This site on a plant germin-like protein asks a binder to recognize a surface with few large side chains to grip. It centres on a proline- and glycine-rich turn between two strands, where small nonpolar patches alternate with backbone groups that need hydrogen-bond partners once buried.

Target sequence: MALLQYPPGTVNPPHTHPRGTELLFIIEGTLEVGLVDTTNKLFTNVLYKGDIFAFPKGLVHFQINNDKYQTVTALAAFSSSNAGLVRLPNTLFNSSAPISDEVLEISFGVSGDVVKALRAQFA

The starting binder is a nanobody: EVQLVESGGGLVQAGGSLRLSCVASGITIKTAQIAWYRQPPGNERDWVATIYFSFIKYADSVKGRFTVSRDNAKNTLYLQMNSLEPEDTATYYCWDFENQIWGQGTLVTVSS

A model of the two together, with the target as the first chain:
Amino acid sequence: MALLQYPPGTVNPPHTHPRGTELLFIIEGTLEVGLVDTTNKLFTNVLYKGDIFAFPKGLVHFQINNDKYQTVTALAAFSSSNAGLVRLPNTLFNSSAPISDEVLEISFGVSGDVVKALRAQFA
Amino acid sequence: EVQLVESGGGLVQAGGSLRLSCVASGITIKTAQIAWYRQPPGNERDWVATIYFSFIKYADSVKGRFTVSRDNAKNTLYLQMNSLEPEDTATYYCWDFENQIWGQGTLVTVSS
């Protein structure tokens, strides 16, 4: 288990845990969570103190603390001691050898200027 | 090894200014989600500010007086504290979201 803190305005950006399901328990504060399933359906919920939410293995999910004042404290437990982490913005725009501009442009349907701007945020 | 090291604390008169530094190793400040916290003597840690890319949020108690900035070349986060008040007396910590780690802290004392 891990103790997690979310200061006001923090986001845990869209990510996956490839090898483990995550269970999240709210100790203090209010945390908004989201989960996208394999049919691209979004599920969101606002979690309060004492609430529990599960992020199934491999699914894209995120958390955000929209509160102006209070830090959220939570406990995370994983079904694996080695759940892994794929953080999607970093994987797409900050891999050690970059994904080609062509792949990203075609995949997102955007111009090279947009791809360069996104990369520049991570450089 | 992932580390955050704060510095720049000290004694300052009310109305004065200080700039704190948080030097990171094993973390890239440019892309990190980092927060400043402070712990007044005998009290719990209070959130001060959060920075992630161009998004910066401040606690109401410091808004307009404190400014967070980065020097990506030095891999350093700064907290510029102006118009300091005795209530700002605390040990100041930086904290990294991804690794869930704290620095060791730097003490700021504001005398009246």

Numbering is sequential along each chain, with no antibody scheme. Structures and outcomes alike come from computational prediction of the interface, and none is measured.

## Mutant 1

Q33→H/F53→I/K57→R/F97→S comes out far behind the starting design in the prediction. Originally, binder Q33 hydrogen-bonds to the backbone of target V11, while the two phenylalanines cover target Q121 and F122, and Y6, V11 and N12. The mutant cannot be placed reliably, so disruption of these contacts is only a plausible cause.

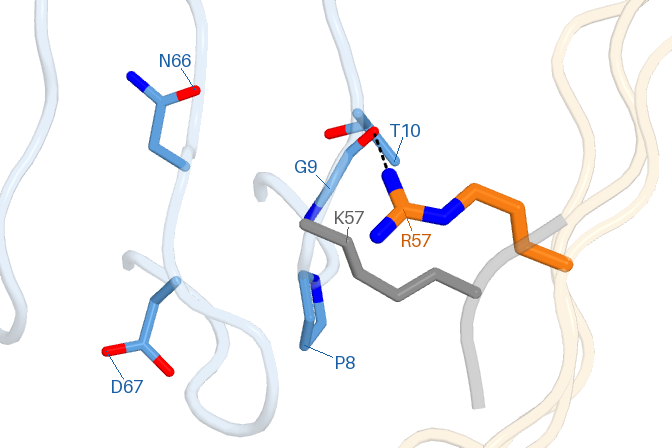
K57→R near target P8, G9 and D67, with the old side chain gray, the new one orange and target residues blue. Each close-up shows one of several predicted models, with close polar atoms joined by dashes; some don't hold up in repeat predictions, and the text doesn't count them.

## Mutant 2

K30→Y/Q33→E is strongly disfavored by the calculation. Binder Y30 still bonds to the target's C-terminal backbone, but E33 loses the bond to target V11 and the nanobody shifts. Unlike glutamine, a charged glutamate side chain cannot donate a hydrogen bond, which may explain the loss.

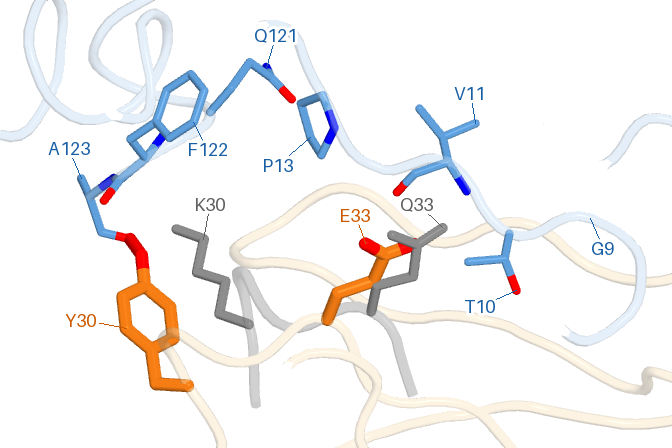
K30→Y/Q33→E with target T10, V11, F122 and A123.

## Mutant 3

K30→R/F97→Y is predicted to be harmless but no better, and is not kept. The arginine adds a backbone bond to target Q121, while the tyrosine retains target Y6 and N12 but loses V11. These conservative edits may simply trade minor contacts.

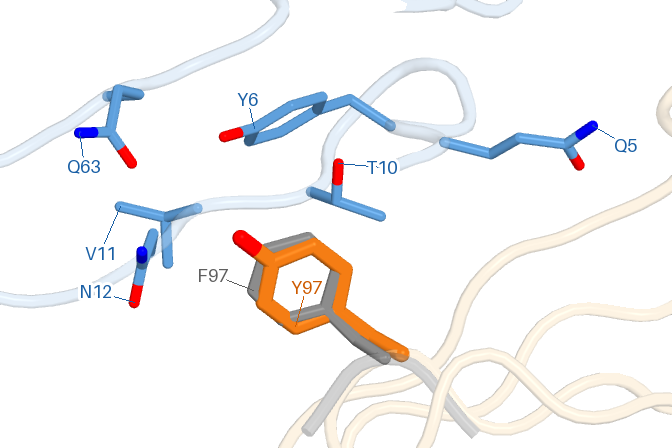
F97→Y beside target Y6, V11 and N12.

## Mutant 4

A35→G/T50→L/F53→I/F97→W is expected to reduce affinity. Glycine lacks the methyl group that rests on target P7, and leucine touches target G9 but cannot replace threonine's bond to the P8 backbone. These losses at the turn may outweigh the gains, which include tryptophan reaching target T10.

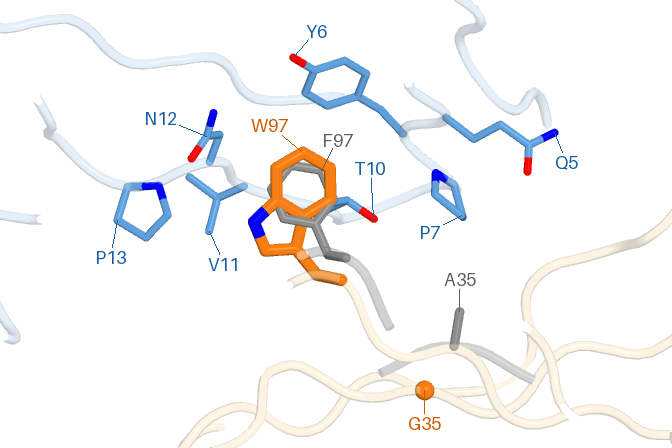
A35→G/F97→W with target Y6, P7, T10 and N12.

## Mutant 5

With A35→G/F53→P/F97→L/Q100→E, the nanobody is predicted to bind much more weakly. No dependable binding mode emerges. The edits remove the methyl against target P7 and put a charge where binder Q100 bonds to the backbone of target Q5, and either could contribute.

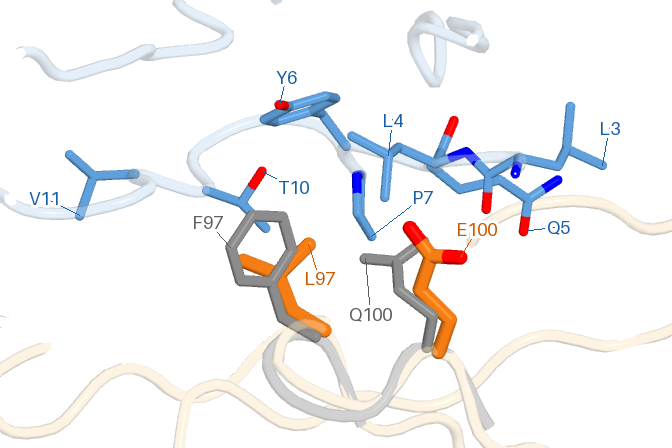
F97→L/Q100→E laid onto the earlier design's pose, near target L4, Q5 and Y6.

## Mutant 6

A35→S/Y52→Q/F53→P/Q100→R falls far behind in the prediction. It removes the CDR2 rings that lie against target V11, P13, Q121 and F122, and sets a polar group beside target P7. With the new arrangement uncertain, no single edit can be blamed.

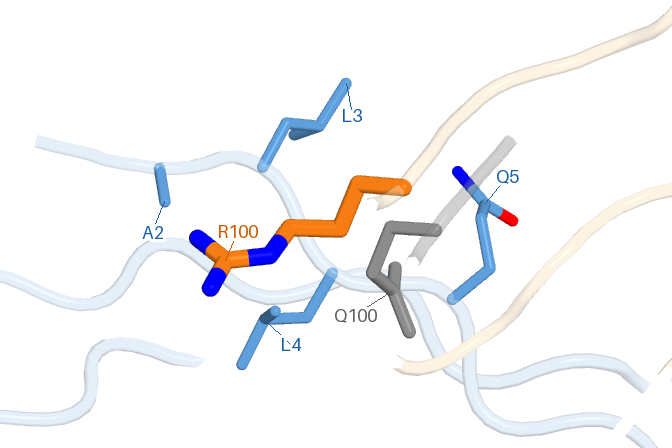
Q100→R beside target L3, L4 and Q5.

## Mutant 7

K57→L/F97→M comes out ahead in the prediction and becomes the running best. Where lysine only grazes the target, leucine settles against target P8, a sensible nonpolar partner. Methionine keeps target Y6 and exchanges V11 and N12 for T10. A closer fit around the turn may explain the gain, though neither edit is tested alone.

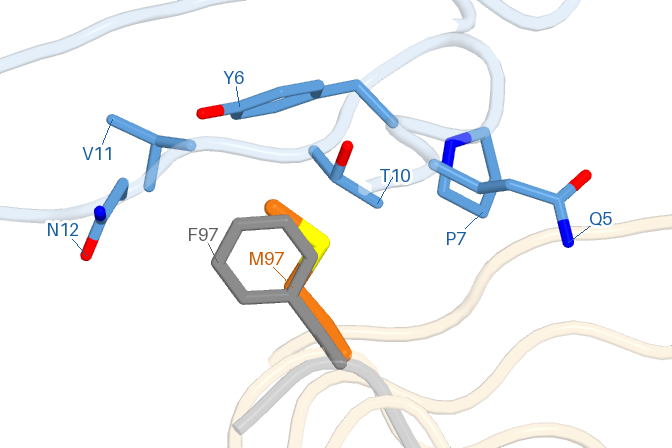
F97→M among target Y6, T10, V11 and N12.

## Mutant 8

T31→E/F55→S/L57→I/M97→L is predicted to be very harmful. Isoleucine meets target G9 instead of P8, the new leucine keeps target Y6 and T10, and glutamate adds a bond to target N94. Losing the proline contact may matter, but these modest changes do not explain so large a drop.

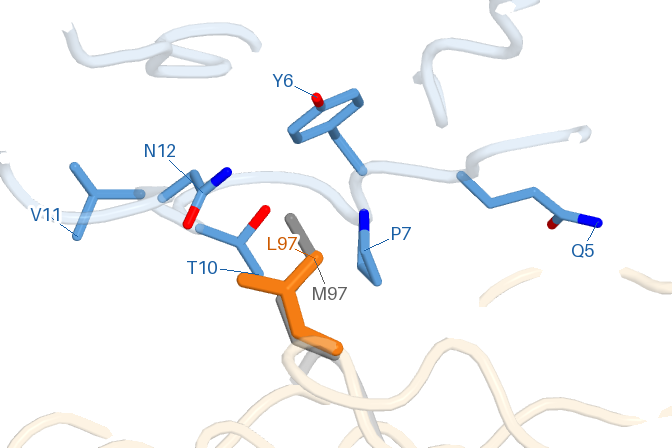
M97→L beside target Y6, P7 and T10.

## Mutant 9

T31→Y/Q33→R/A35→M/E98→D is expected to reduce affinity sharply, and its position on the target is unresolved. The larger CDR1 side chains may crowd target P7, V11 and F122, while the shorter aspartate could strain the salt bridge from binder E98 to target R87.

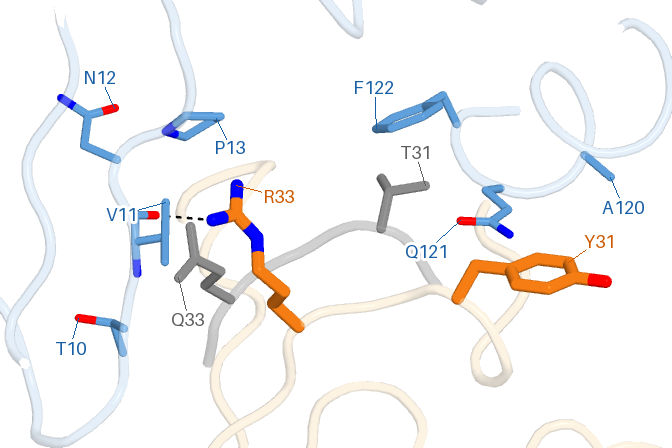
T31→Y/Q33→R with target T10, V11, Q121 and F122.

## Mutant 10

Q33→M/W95→S is heavily disfavored by the calculation, which yields no trustworthy complex. Methionine cannot reproduce glutamine's bond to target V11, and serine is too small to cover target Q5 and P7 as tryptophan does. Both flanks of the turn probably lose support.

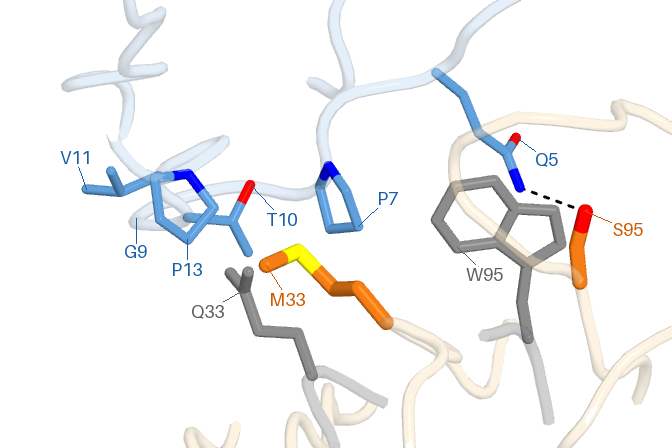
Q33→M/W95→S near target Q5, P7, T10 and V11.

## Mutant 11

T28→N leaves the prediction essentially unchanged, and the running best stands. Threonine has no lasting target contact and asparagine only brushes target A123, consistent with a position on the rim.

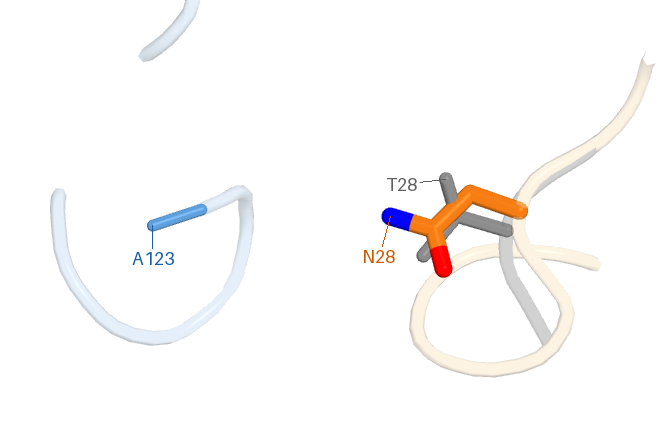
T28→N next to target A123.

## Mutant 12

T28→N/Y52→R/F53→S/M97→V is predicted to bind more tightly, and all four edits are carried forward. Asparagine now bonds to the backbone of target F122 and A123. Arginine trades tyrosine's contact with target V11 for a backbone bond to G9, and valine adds target P7 while keeping Y6 and T10. Serine gives up the aromatic contact with target Q121 and F122.

Binder W95 also gains a backbone bond to target Q5, suggesting closer seating on the strand. Since T28→N alone is neutral, the gain appears to need one or more of its companions.

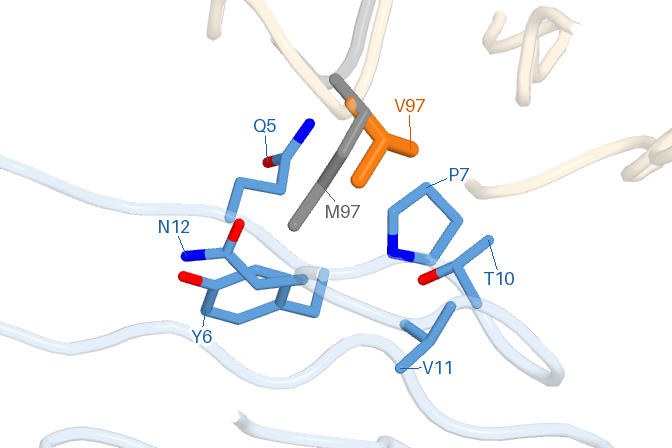
M97→V among target Y6, P7 and T10.

## Mutant 13

F55→P is favored by the calculation and joins the running best. Neither side chain holds a contact with the target, but binder R52 now rests against target G9 as well as bonding to it. Proline restricts the backbone, so it may help indirectly by shaping CDR2.

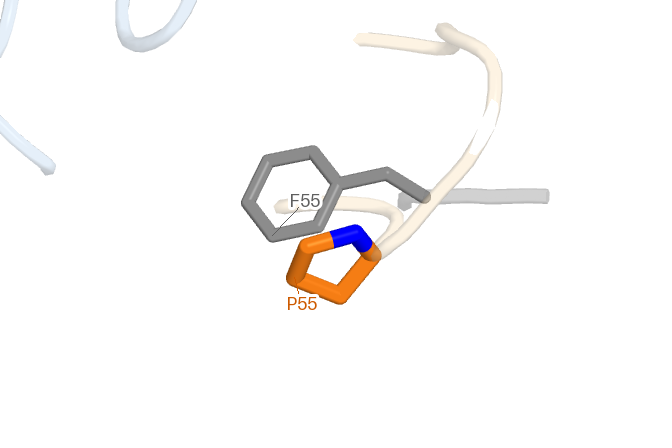
F55→P, with no target residue near enough to draw.

## Mutant 14

T31→S/Q33→E/R52→H/V97→P lands far behind the running best in the prediction, with no reliable placement. The edits put the backbone bonds to target V11 and G9 at risk, and proline may distort CDR3 where valine meets target Y6, P7 and T10.

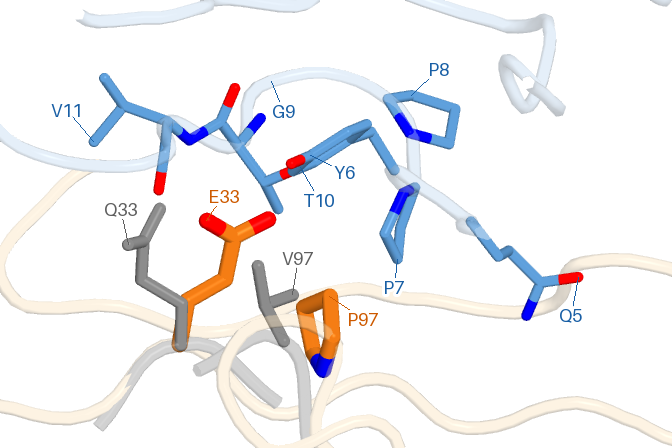
Q33→E/V97→P laid onto the earlier design's pose, near target Y6, P7, T10 and V11.

## Mutant 15

For T50→S/R52→K/L57→K/V97→R, predicted binding is much weaker. The new contacts cannot be established, but charges replace the nonpolar side chains lying on target P7 and P8. The cost of shielding those charges from water is a possible cause.

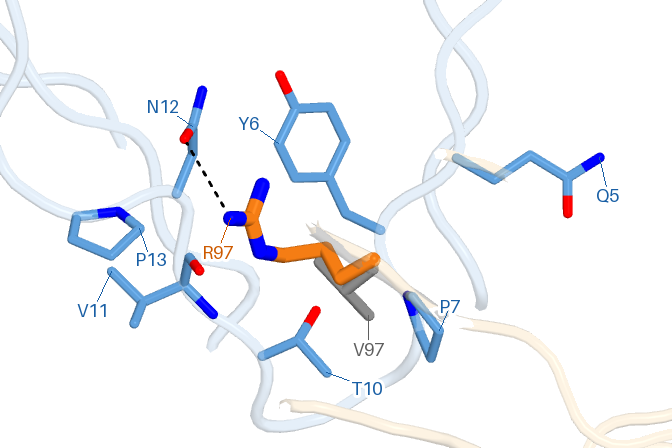
V97→R beside target Y6, P7 and T10.

## Mutant 16

K30→R/T31→I/L57→F/V97→Y is predicted to be harmful. Phenylalanine meets target G9 rather than P8, and tyrosine reaches target V11 and N12 but leaves P7. Binder W95 and E98 lose hydrogen bonds to target Q5 and R87, respectively. Tyrosine is tolerated in mutant 3, so any penalty for its bulk probably depends on the surrounding residues.

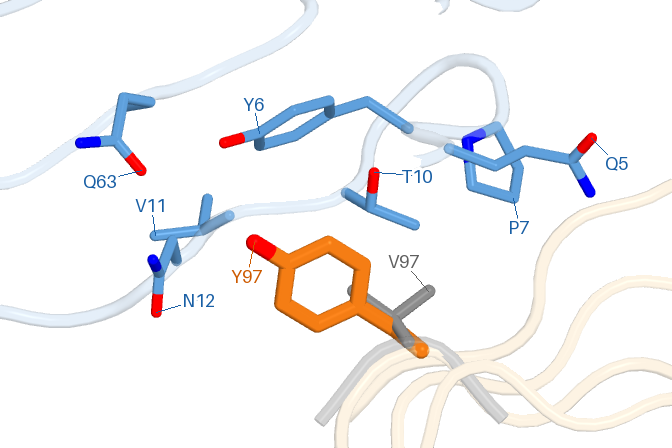
V97→Y among target Y6, P7, V11 and N12.

## The resulting design

Mutant 13 is the overall best and comes out far ahead of the start in the prediction, with a confidently modelled interface. It carries T28→N/Y52→R/F53→S/F55→P/K57→L/F97→V.

Final sequence: EVQLVESGGGLVQAGGSLRLSCVASGINIKTAQIAWYRQPPGNERDWVATIRSSPILYADSVKGRFTVSRDNAKNTLYLQMNSLEPEDTATYYCWDVENQIWGQGTLVTVSS

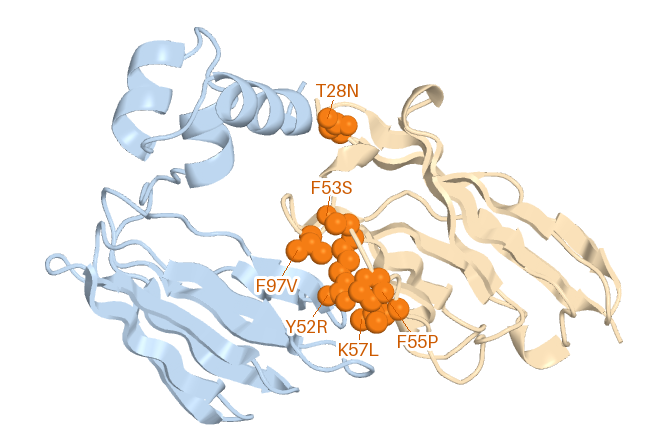
The final complex, with the target pale blue, the binder pale orange and side chains that differ from the start as orange spheres.

## What this target wants

The predictions favor nonpolar cover for the target's turn: binder A35, Y37, W95 and V97 on target P7, and binder W47 and L57 on target P8. Around this core they favor side chains that can hydrogen-bond to backbone, with binder Q33 reaching target V11, T50 reaching P8, R52 reaching G9, and W95 and Q100 reaching Q5. At the edges, the binder's acidic E98 pairs with target R87, and its N28 bonds to target A123. Binder P55, the only edit shown to help by itself, appears to act through loop shape, and a ring at binder position 53 is dispensable in the final setting.

The calculations argue against replacing binder Q33 or A35, since every mutant that does so falls behind. They also caution against charge or extra bulk in place of binder L57 and V97. These warnings rest on combined edits, so they identify risky positions without establishing the cost of any one substitution.